Redesigning a minibinder against a peptidyl-prolyl isomerase

The target was a peptidyl-prolyl cis-trans isomerase from Chloroflexota.

Target sequence: MIIDTSKNYTATIEMENDNLVLELFAKDAPVTVNNFVFLALSGFYDDSTFHRVIMGHLAQAGDPTGTGMGGPGYILPNEITEHKHVTGALSMAPWLKPNAIGSQFFICYVDLPEYDGLYSVFGELKRGWDTFIKLTPRDPTQNPLYSGDRIIRVIITEE

Starting binder: SEREQQRRLFRKALSEFIAYEEKVAQEEGDKEGLEILRKIAEATKKGDLDEMEKYLKEIVKVRSNHPIVTMYKNFLKAVRRLKQ

In silico complex, binder last:
Amino acid sequence: MIIDTSKNYTATIEMENDNLVLELFAKDAPVTVNNFVFLALSGFYDDSTFHRVIMGHLAQAGDPTGTGMGGPGYILPNEITEHKHVTGALSMAPWLKPNAIGSQFFICYVDLPEYDGLYSVFGELKRGWDTFIKLTPRDPTQNPLYSGDRIIRVIITEE
Amino acid sequence: SEREQQRRLFRKALSEFIAYEEKVAQEEGDKEGLEILRKIAEATKKGDLDEMEKYLKEIVKVRSNHPIVTMYKNFLKAVRRLKQ
């Protein structure tokens, strides 16, 4: 395990114009946070995109292929916590089968209480709301001719 | 410093990944891959970014058909960024 759950972890999603800064709930979702931190440090998220952005719902990223089908080549079990899908919540998208996660994550534009108990909330957006609300809407099921907004990299800070 | 923390966290992630990959290579009987993985592990313990880059380039070639080759390529790109 890379993380030390006695410490505080922040993820900075570096975008071309400005950054998204998220608190990670390492004490409450240690397996999920550790996986996200590993993928970030390994460069897995570098030059990926917000490939699915549904205004008034959520923005999803973490698939290097940009198709919505990609992942890291392994799965982990879902890690359900007491954290709710509130506005700004950072949660893992399911991958390959129910109750399994890979690399894809989403950030909530609004409260999504119907997702509570179903997906692993592991962090929360703290700064970068102006950038977040301006993300380019994109629905992969419509075969868009444009890429989602680029994630340059994800920087992990430990305190 | 923040730069020192980023390098420490990266080395920890790479060390854990390489240790897992050494076990896989040993079970597969991949002697060439295992030798290079051990060189990456040693370079990582020393914090030698140039040697880490060198042997990550080699492992990408030697294990190019391995299902996890994308992770090797990602680590290679990440070490290059840390050298800047």

All structures and outcomes here were predicted by computation, not measured in an assay.

Step 1 introduced E16F/Y20Q, which conferred improved predicted binding over the starting design. Binder E16, in helix 1, had hydrogen-bonded to the backbone of target M1 and touched M1 and I2. F16 instead lay against target I2 and F38, a nonpolar pair that plausibly suited an aromatic ring better than a carboxylate. Position 20 made no steady contact before or after, so F16 was the likelier cause. This design became the current lead.

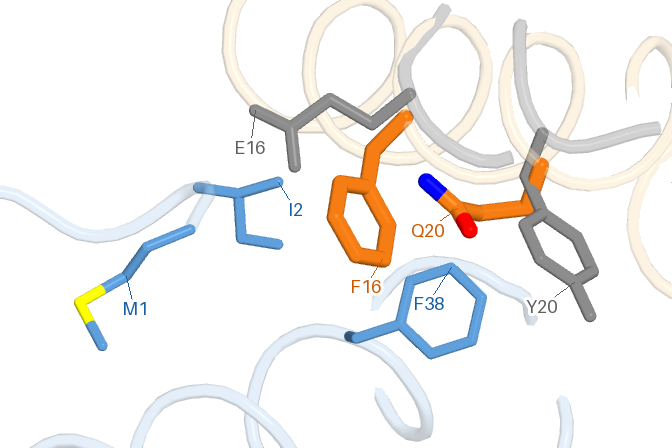
E16F/Y20Q, with old side chains in gray, new ones in orange, and target M1, I2 and F38 in blue. Here and below, any dashes link polar atoms that lie close in one sampled model; the text follows the consensus of the predictions, so the two can differ.

In step 2, Q6H/L9A made the modelled binder stick far less tightly. Binder Q6 had hydrogen-bonded to the backbone of target I156, while L9 rested against target L41, I156 and E158. The variant could not be placed reliably and was dropped. Shortening the leucine may have removed nonpolar support, though histidine could also have spoiled the hydrogen bond.

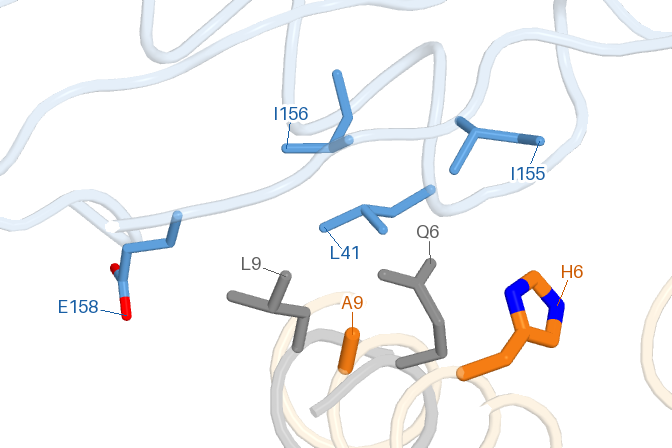
Q6H/L9A beside target L41, I155, I156 and E158.

With E2F/K12R in step 3, the current lead was outperformed in the prediction. Binder E2 had lacked a steady partner, whereas F2 reached target strand residues I155 and T157. R12 kept the lysine's hydrogen bond to the backbone of target I2, packed against that residue, and added a salt bridge to target E158. Either gain could have mattered, and both substitutions were carried forward.

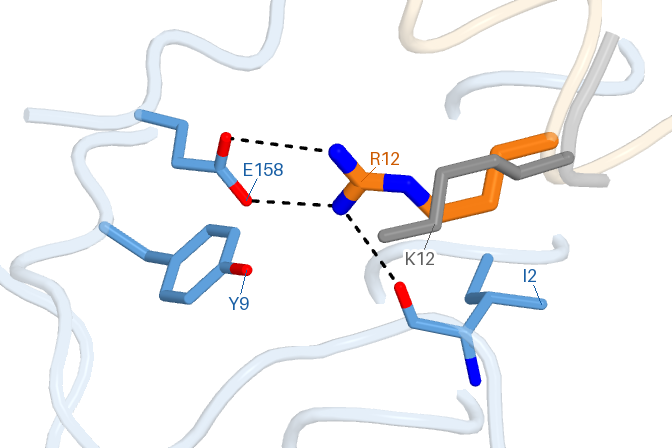
K12R with target I2, Y9 and E158.

Judged against the current lead, Q5F/F17M/R81Y in step 4 conferred greatly diminished predicted binding. Binder Q5 had hydrogen-bonded to the backbone of target E158, F17 had touched target F38, and R81, in helix 4, had paired with target D46. Phenylalanine cannot supply that hydrogen bond, nor tyrosine that salt bridge, but no dependable complex emerged to show what had failed. The lead stood.

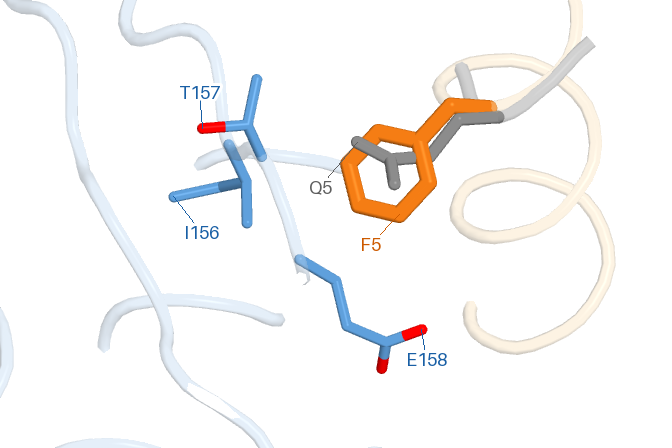
Q5F, overlaid on the earlier pose, near target I156, T157 and E158.

Step 5, Q5M/R81M, was predicted to loosen the binder's hold. Binder M5 lay against target T157 and E158 without the glutamine's hydrogen bond, and M81 only grazed target D46 and R153. Nonpolar contact apparently did not repay the loss of the hydrogen bond and salt bridge, and neither methionine was kept.

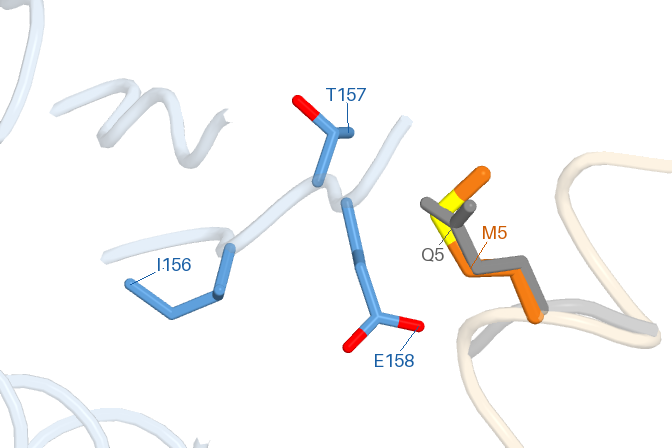
Q5M alongside target I156, T157 and E158.

When step 6 tried Q5Y/R12Y, the current lead remained by far the better predicted binder. Binder Y5 merely brushed target I156, and Y12 touched target I2 without bonding to its backbone. Both positions lost their polar links to target E158, and binder Q6 lost its hydrogen bond too, suggesting that the rings disturbed the polar anchoring of helix 1.

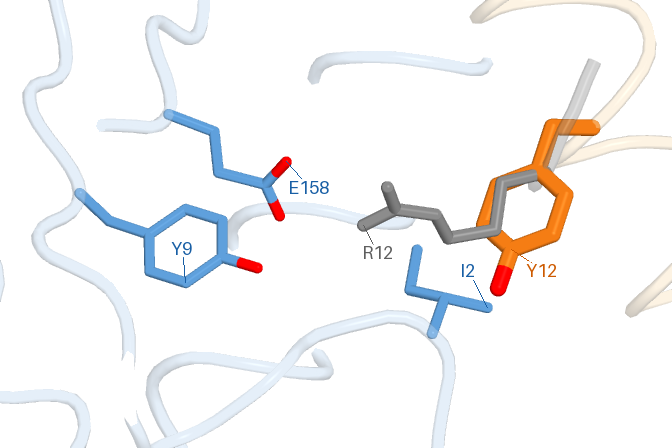
R12Y with target I2, Y9 and E158.

In step 7, A13E/F75Y conferred much weaker computed binding than the current lead. Binder A13 had sat against target L41, and F75 against target F38 and S42. The variant had no trustworthy placement and was discarded. Both substitutions brought polar groups toward a largely nonpolar helix face, where burying them would probably be costly.

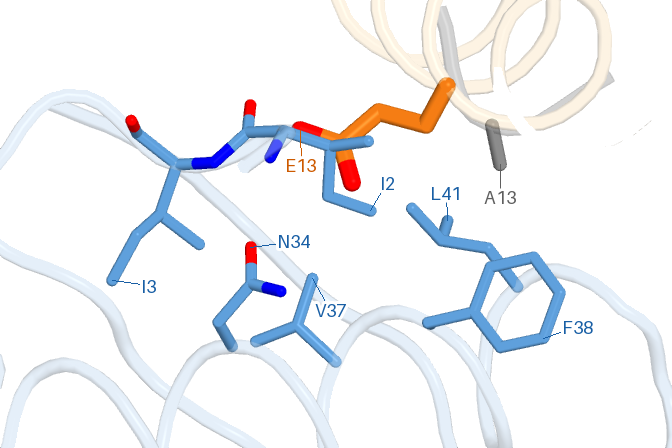
A13E, overlaid on the earlier pose, among target I2, V37, F38 and L41.

Step 8, R12M/F75A, made the binder stick less tightly in the model. Binder M12 touched target M1 and I3 in place of the arginine's links to I2 and E158, while A75 lost target F38 and scarcely reached S42. The binder shifted, its F2 leaving the target strand and its F10 replacing L9 against target L41. Both helices seemed to have lost an anchor, and the lead was retained.

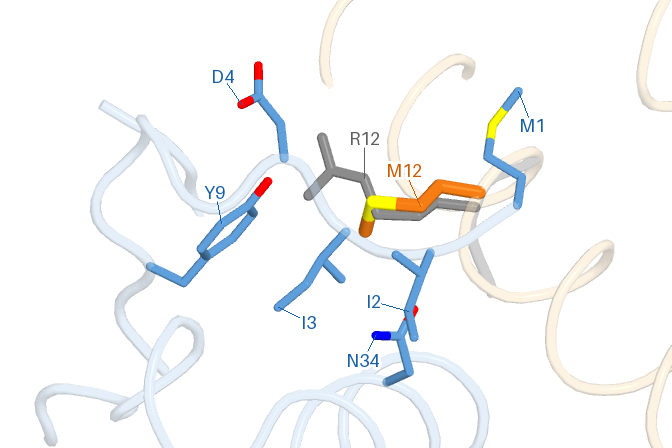
R12M near target M1, I2 and I3, with the old binder overlaid on the new pose.

Against F10I/R12F/F75L in step 9, the current lead stayed well ahead in predicted binding. Binder F10 had only skimmed target L41, but replacing R12 again removed the group that bonded to target I2 and E158, and L75 offered less surface for target F38. With no reliable structure for the variant, the share of each substitution remained unknown.

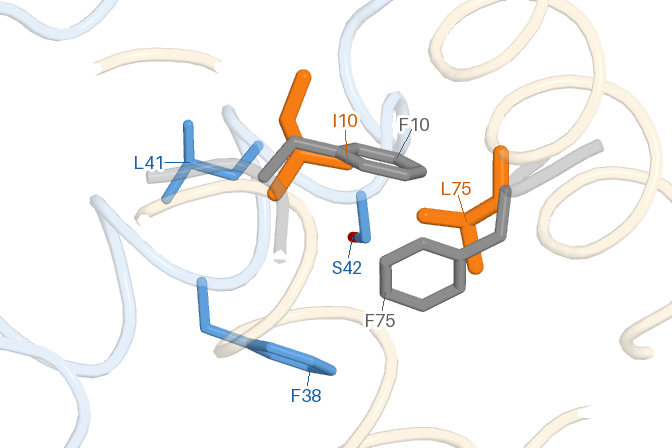
F10I/F75L around target F38, L41 and S42.

Step 10, Q5E/N74A/A78R, conferred improved predicted binding relative to the current lead. Binder A78 had hardly reached target L41. R78 hydrogen-bonded to that residue's backbone, lay along target S42 and G43, and formed a salt bridge with D46. Binder position 74 exchanged target G43 for F44, while P67 and I68 gained contact with target G73 and Y74. E5 traded a hydrogen bond for a like charge near target E158, so the gains along helix 4 may have outweighed a local penalty. All three substitutions entered the lead.

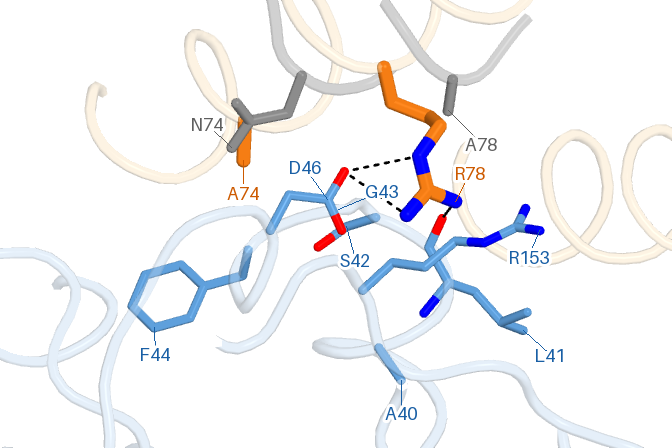
N74A/A78R facing target L41, S42, G43, F44 and D46.

In step 11, E5K/A13K was predicted to make the binder hold far less tightly. Lysine at position 5 might have relieved the repulsion from target E158, but the variant found no convincing placement and was set aside. As in step 7, a long charged side chain may have fitted poorly where binder A13 met target L41.

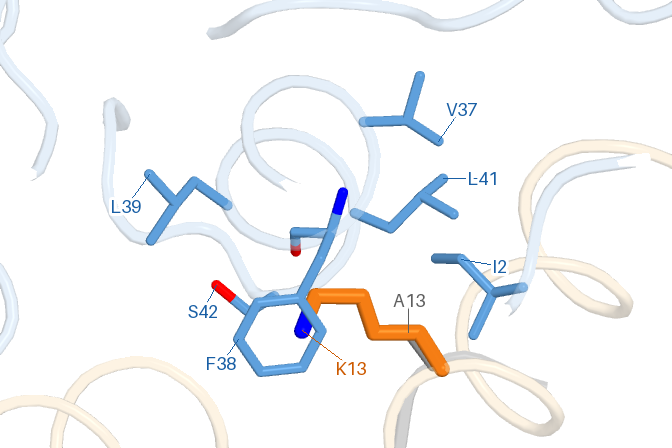
A13K, overlaid on the earlier pose, among target I2, F38, L41 and S42.

Step 12 tried L9I/P67L/K77W and left the current lead much the stronger modelled binder. Binder I9 kept target L41 but lost E158, and L67 touched target G73 as proline had. W77 gave up the lysine's salt bridge to target D47 and made only glancing contact with D46 and D47. The missing charge, the altered branching at position 9, or both could have been responsible.

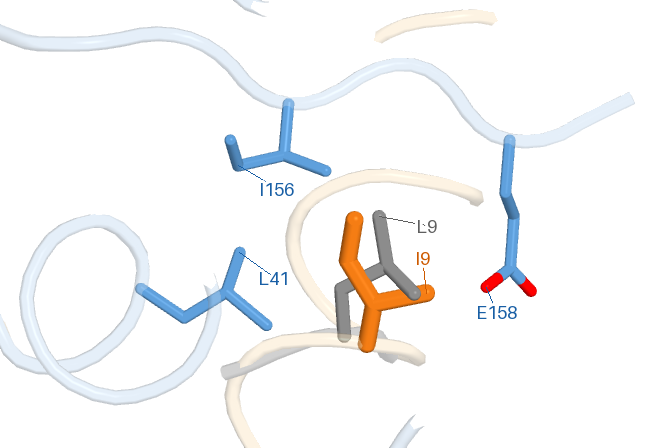
L9I beside target L41, I156 and E158.

Compared with the current lead, L9H/F16V in step 13 conferred diminished predicted binding. Binder H9 still met target L41 but not E158, and V16 lost the ring's contacts with target M1, I2 and F38. Binder Q6 and R8 also lost their polar links to target I156 and E158. Valine was probably too short to span the patch, and the pair was rejected.

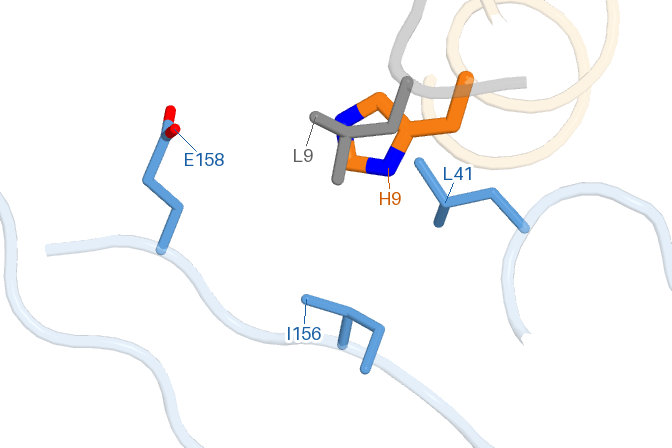
L9H beside target L41, I156 and E158.

Step 14, A13L/F75Q, greatly weakened the predicted hold. Binder L13 reached target I2 and F38 as well as L41, and Q75 hydrogen-bonded to target S42. However, binder positions 16 and 75 both lost target F38. Leucine may have crowded its neighbors, and the new hydrogen bonding may have been a poor exchange for aromatic packing. The lead was unchanged.

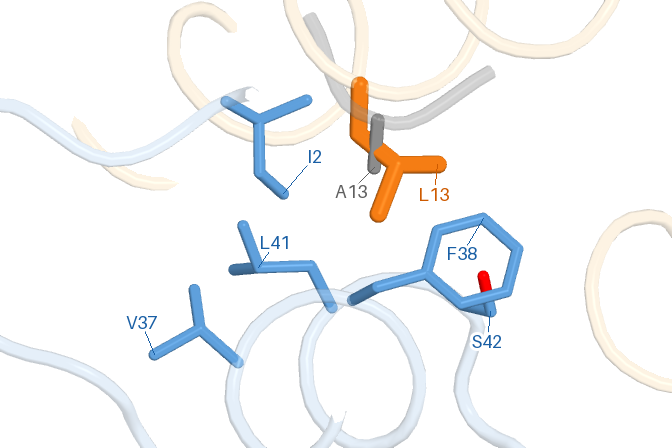
A13L among target I2, V37, F38, L41 and S42.

With I68Y/R78A in step 15, the current lead remained the better binder by prediction. Binder Y68 kept target Y74 and added G73, but A78 surrendered the hydrogen bond to target L41 and the salt bridge to D46. This supported a role for R78 in step 10, although the accompanying tyrosine prevented a clean test.

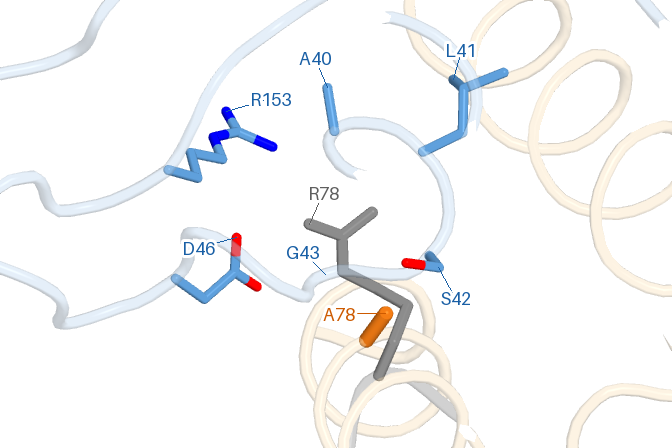
R78A facing target L41, S42, G43 and D46.

In step 16, F2M/R81K conferred essentially no change in predicted binding. Binder K81 preserved the arginine's salt bridges to target D46 and D47, suggesting that either positive side chain would serve. M2 made only faint contact with target I155, where F2 had rested, with no evident net cost. The lead kept F2 and R81.

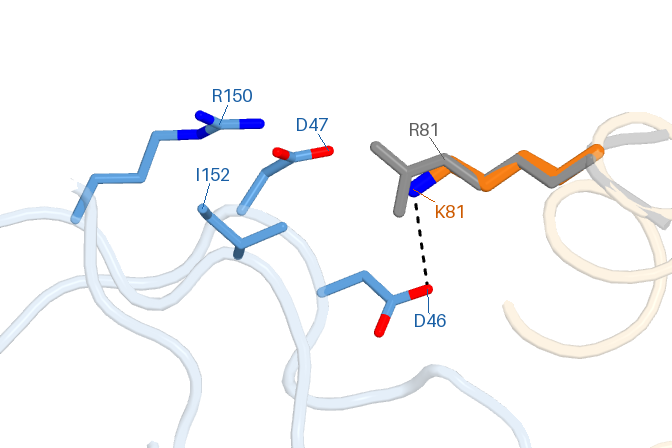
R81K with target D46, D47, R150 and I152.

Step 17, F17M/K77Y, made the modelled binder stick much less tightly. Binder M17 still touched target F38, but Y77 lost the salt bridge to target D47, and binder P67 and I68 parted from target G73 and Y74. As in step 12, an aromatic residue seemed a poor replacement for lysine beside the acidic loop, though losing the F17 ring may also have counted. Neither substitution was kept.

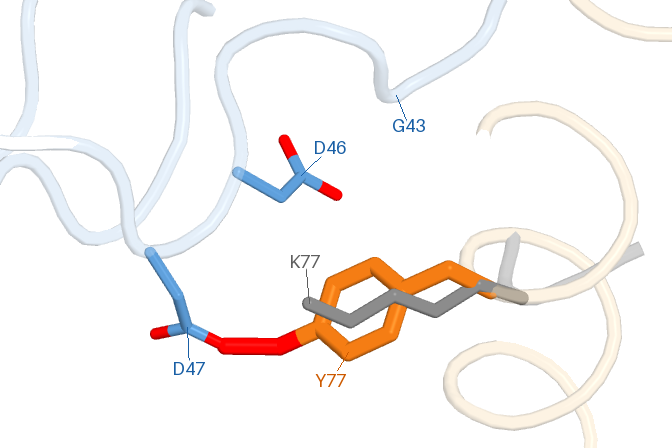
K77Y near target G43, D46 and D47.

With I68Q/T70V in step 18, the current lead was roughly matched in computed binding. Binder Q68 exchanged contact with target Y74 for a hydrogen bond to the backbone of G73, and V70 kept target F44 while adding P72. Binder P67 lost target G73 and M71 lost target Y74, so gains and losses may have cancelled. The lead stayed in place.

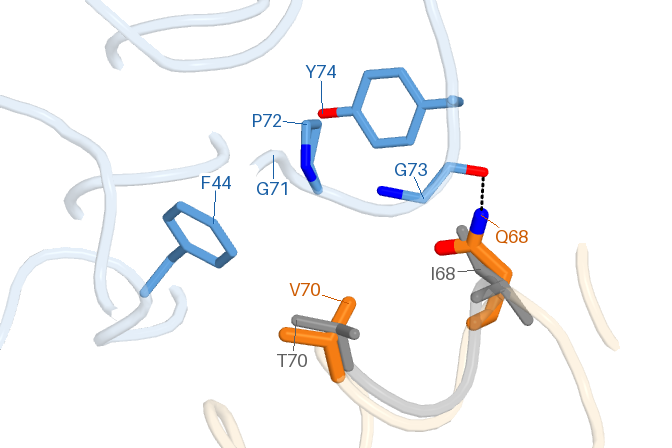
I68Q/T70V beside target F44, P72, G73 and Y74.

The best design overall came from step 10. It carried E2F/Q5E/K12R/E16F/Y20Q/N74A/A78R, had a confidently modelled interface, and was predicted to bind far better than the starting design.

Final binder: SFREEQRRLFRRALSFFIAQEEKVAQEEGDKEGLEILRKIAEATKKGDLDEMEKYLKEIVKVRSNHPIVTMYKAFLKRVRRLKQ

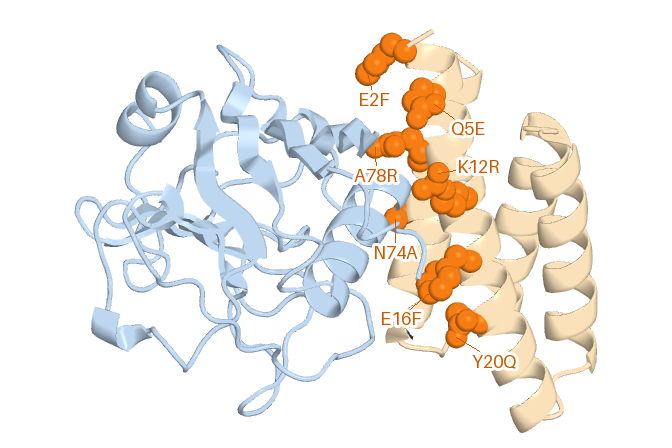
The final complex, with the target in pale blue, the binder in pale orange and the substituted side chains as orange spheres.

The predictions favored a binder that covered target I2, F38 and L41 with nonpolar side chains: leucine at binder position 9, a small alanine at 13, and phenylalanines at 16, 17 and 75. Binder M71, never varied, extended this packing toward target F44 and Y74. Polar anchors flanked this center. On helix 1, Q6 and R12 bonded to the target backbone, and R8 and R12 paired with target E158. On helix 4, positive side chains at 77, 78 and 81 met target D46 and D47.

Binder positions 2, 68 and 70 appeared more tolerant. Because substitutions always came in groups, single-residue preferences remained inferences, but the predictions consistently disfavored enlarging A13, replacing L9 or the central phenylalanines, and removing the positive charge at 12, 77, 78 or 81.